Mutating a nanobody against a DUF2007 domain

A polar glutamine follows a run of four hydrophobic residues along one strand of the target, a DUF2007 domain-containing protein from Flavobacteriales. The binder is a 113-residue nanobody. Every structure and binding effect described here is a computational prediction, not a measurement.

Target sequence: MSELVILLQSSYLYEIEIAKSKLASRDIPSYVKNEFVNNVAVFPMSQNYVLVVSENDLEEAKKILEEDDSVDESEML

Starting nanobody: QVQLVESGGGLVQPGRSLRLSCAASGYSFAFINHAWYRQAPGKQRELVASIDKKGTTNYADSVKGRFTISRDNGKNTVYLQMNSLKPEDTAVYYCNVFGTDYWGQGTQVTVSS

Predicted structure:
């Protein structure tokens, strides 16, 4: 059984939803976790969305997300 | 498997500097936000500094101007440069994936004259 590993973290749900949709279009399952800062006396009130994938899919998932970030800068020049 | 391994702690005199490193593996380092926390004996763990995936930093007031968090995505490593150290900086320093329960084992920093 493969473990789930962290792929992407964002304060914005829309960024997570876009990434999840890209992965789904390439048949890579992904799962969203809402995270709070753990068990300190004062809980921070920040949004913290974490997208996880199977460790077996991690490298392919990383490549899919990097396609937009790196290619856009290249193509403009 | 997520792993965070801190190093660079030690015993130093007040006014000196240390550089902590956090070597990360098992996750997508470049797309993740990272933080340094510290905990002194008998006290609550407190946020020291954070750095988001875009490189934006934030600091606790008690360390602002003295500590600098940075990241090297090519080495999957987060750094904490600690200058002008004071005895009250004495603590175990933990690397953390910000907002999650993924923590390193910690590295001891002791500042004593």
């Amino acid at each position: 059984m493969s473990e789930l590993v962290i792929l992407l973290q964002s304060s914005y749900l829309y960024e997570i939803e876009i990434a999840k949709s890209k992965l789904a279009s390439r048949d890579i399952p992904s799962y969203v976790k809402n995270e709070f800062v753990n068990n300190v006396a004062v809980f921070p009130m920040s949004q913290n969305y974490v997208l996880v994938v199977s460790e077996n899919d991690l490298e392919e998932a990383k490549k899919i997300l990097e396609e937009d970030d790196s290619v856009d800068e290249s193509e403009m020049l | 498997q997520v792993q965070l391994v801190e190093s660079g702690g030690g015993l130093v005199q007040p006014g000196r500097s240390l550089r902590l490193s956090c070597a990360a593996s098992g996750y997508s380092f470049a797309f993740i936000n990272h933080a340094w926390y510290r905990q002194a004996p008998g006290k609550q763990r407190e946020l020291v500094a954070s750095i988001d995936k875009k490189g934006t930093t934030n600091y606790a007031d008690s360390v602002k101007g003295r500590f600098t968090i940075s990241r090297d995505n090519g080495k999957n490593t987060v750094y904490l440069q600690m200058n002008s150290l004071k005895p009250e900086d004495t603590a175990v320093y933990y690397c953390n994936v910000f907002g999650t329960d993924y923590w390193g084992q910690g590295t001891q920093v002791t500042v004593s004259s």

Numbering runs sequentially along each chain and follows no antibody scheme. Mutations are always in the nanobody, and each variant is built on and compared with the baseline, the best design so far. The first baseline is the starting nanobody, which has no reliably modelled position on the target.

Variant 1. Predicted binding by the Thr56Ile variant resembles that of the baseline. The mutation replaces a CDR2 hydroxyl with hydrocarbon, but neither design docks convincingly, so there are no contacts to compare. The baseline stays.

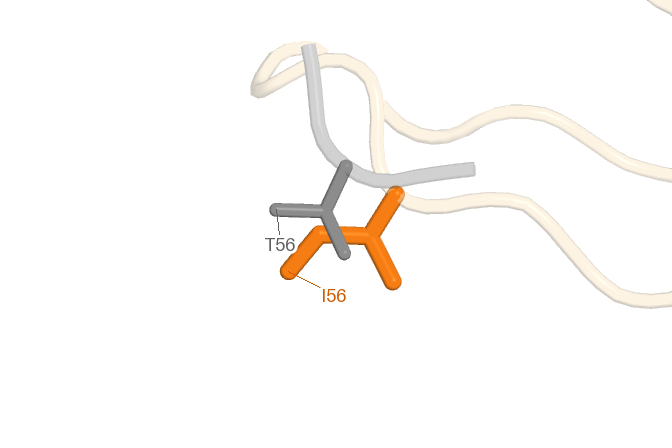
Thr56Ile, with no target residue near enough to draw; close-ups show the old side chain in gray, the new in orange and target residues in blue. The close-ups each come from a single predicted structure, whose polar contacts are dashed; the discussion ignores those that don't recur across predictions.

Variant 2. The Gly99Ala variant should bind about as well as the baseline. The added methyl group in CDR3 leaves the docking just as uncertain, and it is not kept.

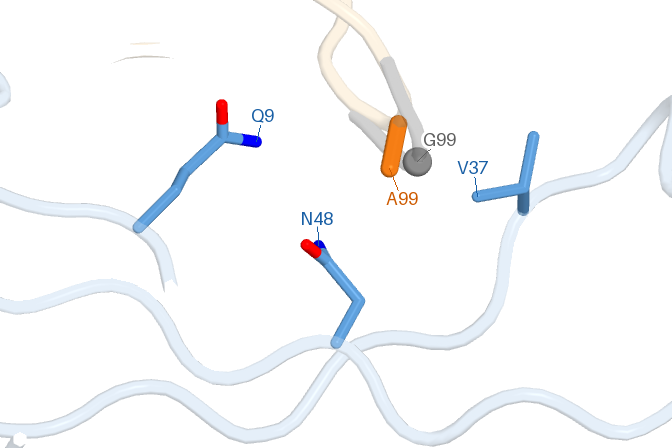
Gly99Ala with target Gln9, Val37 and Asn48.

Variant 3. Binding after Val97Leu is predicted to be about the same. The longer CDR3 side chain grazes target Ile6, where the valine had no dependable placement. So light a touch appears to add little, and valine remains.

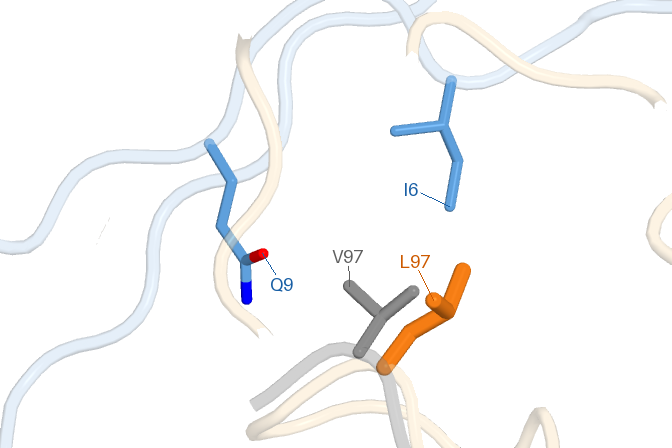
Val97Leu with target Ile6 and Gln9.

Variant 4. Tyr27Pro is computed to be unfavorable for binding. Proline removes an aromatic ring from CDR1 and restricts the backbone. Either could matter, but neither model is certain enough to say, and the mutation is dropped.

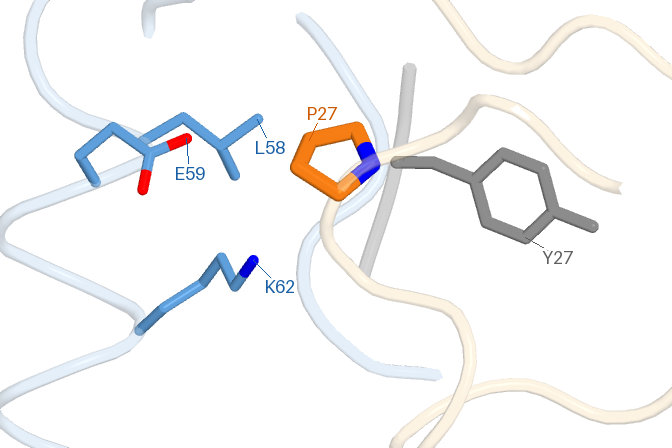
Tyr27Pro, with the old binder laid onto the new pose, and target Leu58, Glu59 and Lys62.

Variant 5. With Ser28Tyr, Ile32Leu and Lys54Asn together, predicted binding stays close to that of the baseline. These changes, two in CDR1 and one in CDR2, leave the pose unresolved. Their separate effects are unknown, and none is kept.

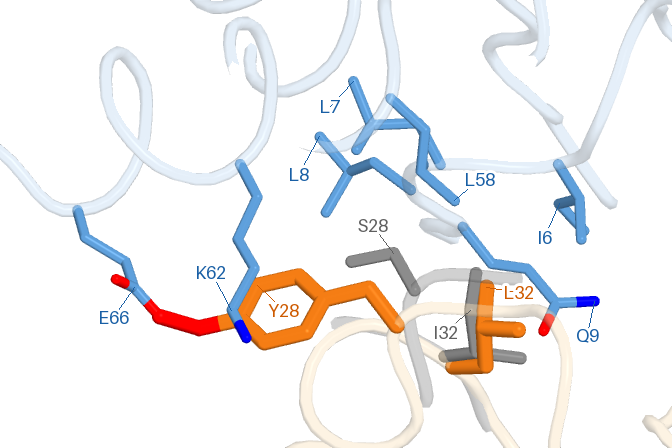
Ser28Tyr and Ile32Leu with the target's Ile6 to Gln9, Leu58, Lys62 and Glu66.

Variant 6. The variant combining Phe31Ser, Asn33Lys and Gly99Phe should bind less tightly than the baseline. CDR1 loses a ring and gains a charge, while CDR3 gains bulk. With no trustworthy pose and three changes at once, the cause cannot be assigned, and all are discarded.

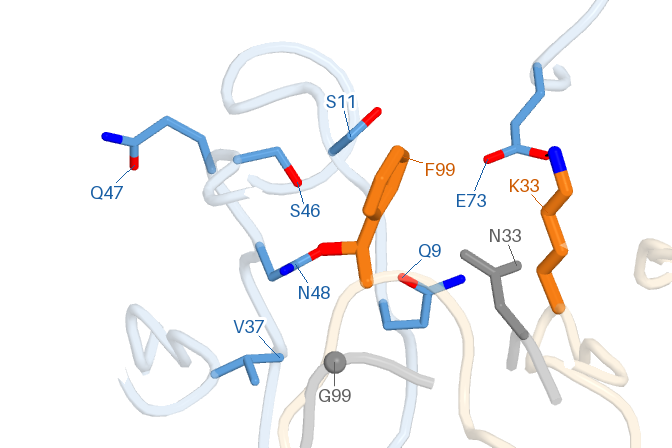
Gly99Phe and Asn33Lys with target residues including Gln9, Val37 and Asn48.

Variant 7. Binding after Ile32Ser is predicted to be far stronger. The complex now has a defined pose, in which CDR1's Ser32 lightly touches target Ile6 and Gln9. Such faint contact hardly explains the gain; a small polar side chain may let the loop settle against the target strand where bulkier hydrocarbon does not. This becomes the baseline.

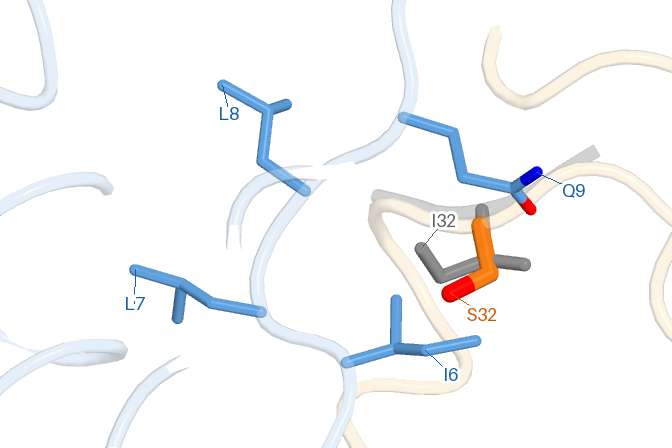
Ile32Ser with target Ile6, Leu7, Leu8 and Gln9.

Variant 8. Lys53Pro is modelled as strongly unfavorable for binding. In the baseline, this CDR2 lysine rests against target Leu8, hydrogen bonds to the backbone of Gln9 and forms a salt bridge with Glu15. Proline has neither the reach nor the charge for that role, which probably explains why the defined pose disappears. Lysine stays.

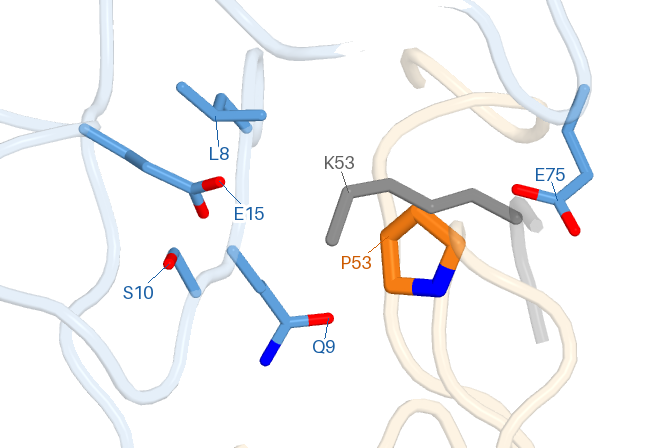
Lys53Pro with target residues including Leu8, Gln9 and Glu15.

Variant 9. Predicted binding by the Phe98Asn variant far surpasses that of the baseline. The backbone of this CDR3 residue keeps its hydrogen bond to target Gln9 but loses one to Asn48, and the nanobody's Val97 stops packing against target Ile6. These contacts do not account for the improvement. The variant becomes the baseline.

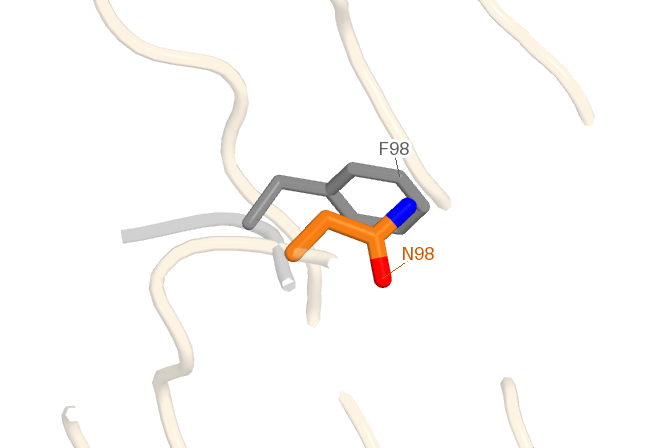
Phe98Asn, with no target residue close enough to be drawn.

Variant 10. The Asn33His variant should bind less tightly than the baseline. Both versions of this CDR1 residue lie against target Gln9 and hydrogen bond to it through their own backbone, so the contacts leave the decline unexplained. The larger ring may simply fit less well, and asparagine is retained.

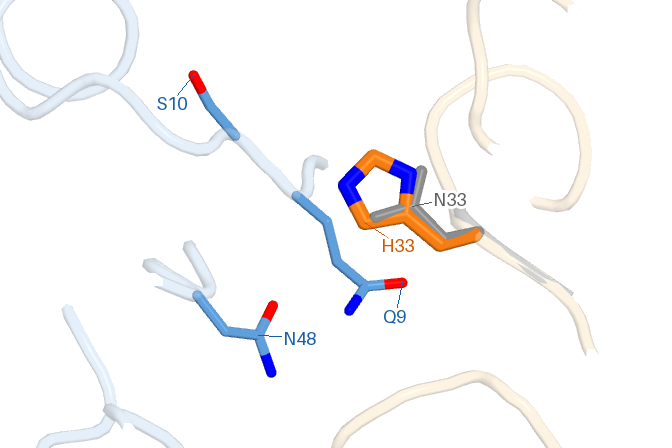
Asn33His with target Gln9, Ser10 and Asn48.

Variant 11. Binding after Thr100Met is expected to be far weaker. CDR3's threonine packs against target Ile6, whereas the methionine variant cannot be placed with confidence. A short, branched side chain seems to suit this spot better than a long, flexible one, even a hydrophobic one. Threonine stays.

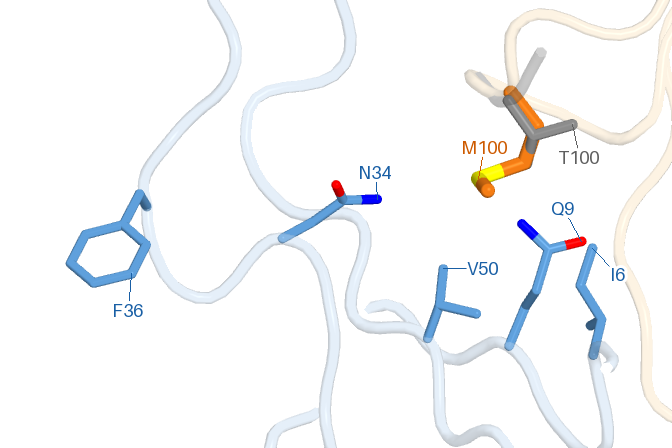
Thr100Met with target residues including Ile6, Phe36 and Val50.

Variant 12. Tyr27Met is predicted to be highly unfavorable for binding. Tyrosine packs against target Ile6, but methionine only brushes Ile6 and Leu58, and the nanobody's Thr100 loses its own packing on Ile6. The broad ring may help organize both loops around this hydrophobic residue, in keeping with the earlier decline with proline. The baseline is unchanged.

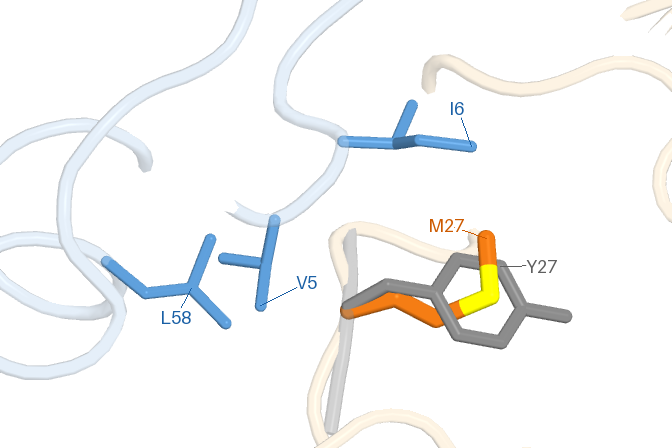
Tyr27Met with target Val5, Ile6 and Leu58.

Variant 13. With Ala30Lys, Ser32Thr and Thr56Ile, predicted binding surpasses that of the baseline. Lys30 forms a salt bridge with target Asp69, where alanine made no lasting contact. Thr32, still small and polar, turns serine's light touch into packing against target Gln9. Position 56 makes no steady contact either way and was neutral alone in the starting design. The CDR1 changes are thus the likelier contributors, though neither is isolated. All three enter the baseline.

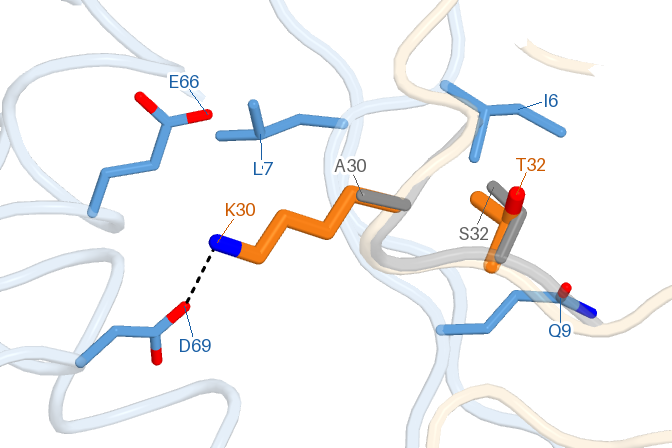
Ser32Thr and Ala30Lys with target residues including Gln9, Glu66 and Asp69.

Variant 14. The Gly26Asp variant should bind much less tightly than the baseline. This CDR1 position only skims target Val5 and Leu58 in either form, but contacts shift elsewhere. The nanobody's Val2 and Tyr27 gain packing on target Ile6, and Tyr102 on target Phe36. Meanwhile Thr100 loses its packing on Ile6, and Tyr102 its hydrogen bond to the Ile6 backbone. The loop may need glycine's flexibility, or a negative charge may suit this acidic target poorly. Glycine stays.

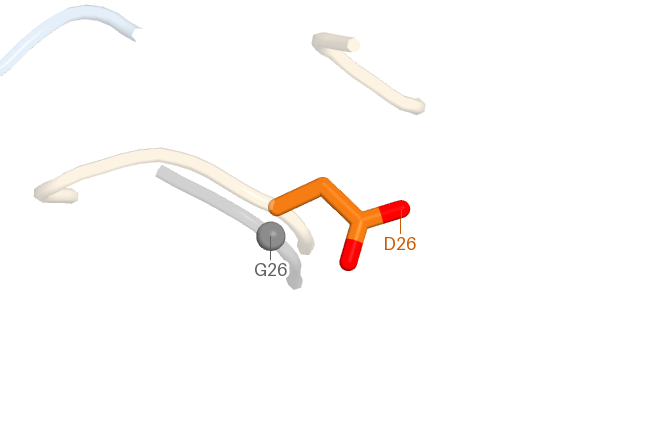
Gly26Asp, with no target residue within drawing range.

Variant 15. After Tyr27Ser, Phe31Lys and Asn98Leu, computed binding is far weaker. In the baseline, Tyr27 lightly touches target Val5, Ile6 and Leu58, and the Asn98 backbone hydrogen bonds to target Gln9. Phe31 packs against target Leu8, Leu65 and Glu66 and pairs backbone to backbone with Gln9. The variant has no reliable pose. Replacing that well-packed ring with a charge is a plausible cause, but the other two mutations could also be responsible. None is kept.

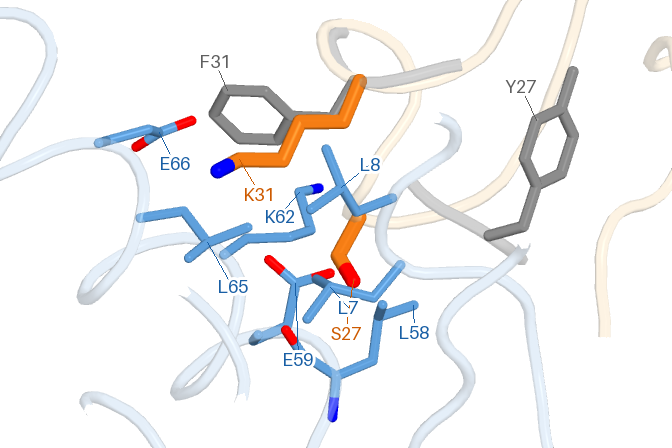
Phe31Lys and Tyr27Ser, with the variant laid onto the earlier pose, and target residues including Leu8, Leu58 and Leu65.

Variant 16. Ser28Gly is predicted to be roughly neutral for binding. Glycine preserves this CDR1 position's backbone pairing with target Ile6, but gives up serine's hydrogen bond to the Leu7 backbone and its packing on Leu7 and Lys62. New packing may compensate: the nanobody's Val2, Phe31 and Thr32 meet target Val5, Lys62 and Leu8, respectively. The baseline keeps serine.

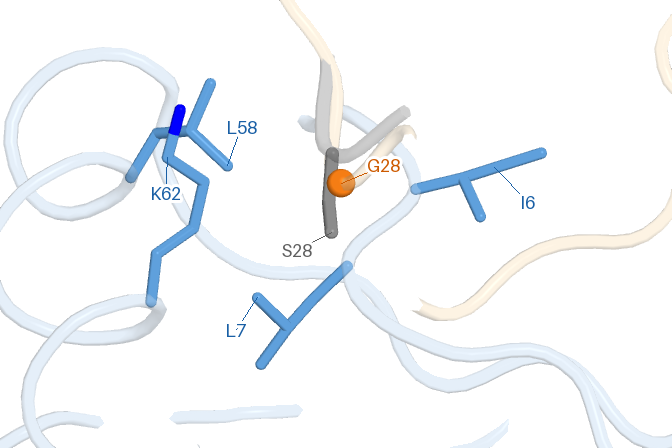
Ser28Gly with target Ile6, Leu7, Leu58 and Lys62.

Variant 17. Predicted binding by the Gly99Ser variant trails far behind that of the baseline. Glycine's backbone hydrogen bonds to target Asn39 and Asn48; serine retains only the Asn48 bond and packs against that residue. The pose shifts, the nanobody's Lys30 trades target Asp69 for Glu66, and Tyr102 loses its bond to the target's Ile6 backbone. The docked loop seems to leave little room for a side chain here. Alanine was tolerated earlier, but in a design with no settled pose. Glycine stays.

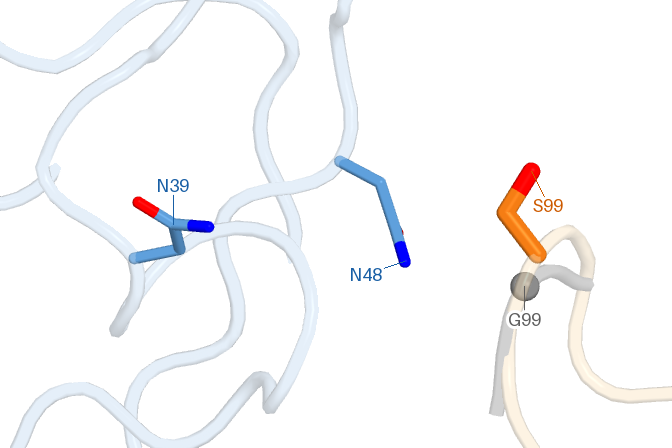
Gly99Ser with target Asn39 and Asn48.

The best design overall is variant 13, which differs from the start by Ala30Lys, Ile32Thr, Thr56Ile and Phe98Asn. It is predicted to bind far better than the starting nanobody, with a confidently modelled interface.

Final nanobody: QVQLVESGGGLVQPGRSLRLSCAASGYSFKFTNHAWYRQAPGKQRELVASIDKKGITNYADSVKGRFTISRDNGKNTVYLQMNSLKPEDTAVYYCNVNGTDYWGQGTQVTVSS

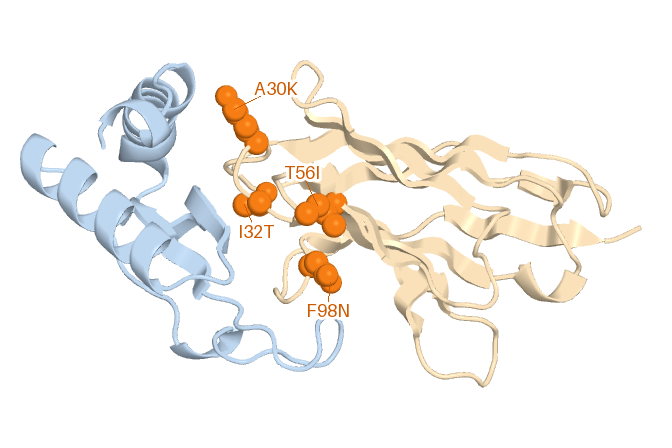
The final complex, with the target pale blue, the nanobody pale orange and side chains that differ from the start as orange spheres.

The predictions favor a binder that follows the target strand from Ile6 to Gln9. Nanobody residues 28 and 31 pair with its backbone, while the backbones of 33 and 98 also hydrogen bond to Gln9. The preferred side chains are compact and polar: serine or threonine at 32, and asparagine at 33 and 98. Position 28 accepts serine or glycine.

Around that strand, the models favor the nanobody's Phe31 against target Leu8 and Leu65, Thr100 against Ile6 and Phe36, Asp101 against Phe36, and Tyr102 against Ile6. Lysines at 53 and 30 complement target Glu15 and Asp69, although only Lys53 is tested alone. The predictions argue against replacing Tyr27, putting proline at 53, lengthening Thr100, or adding side chains at Gly26 and Gly99 once the pose is established.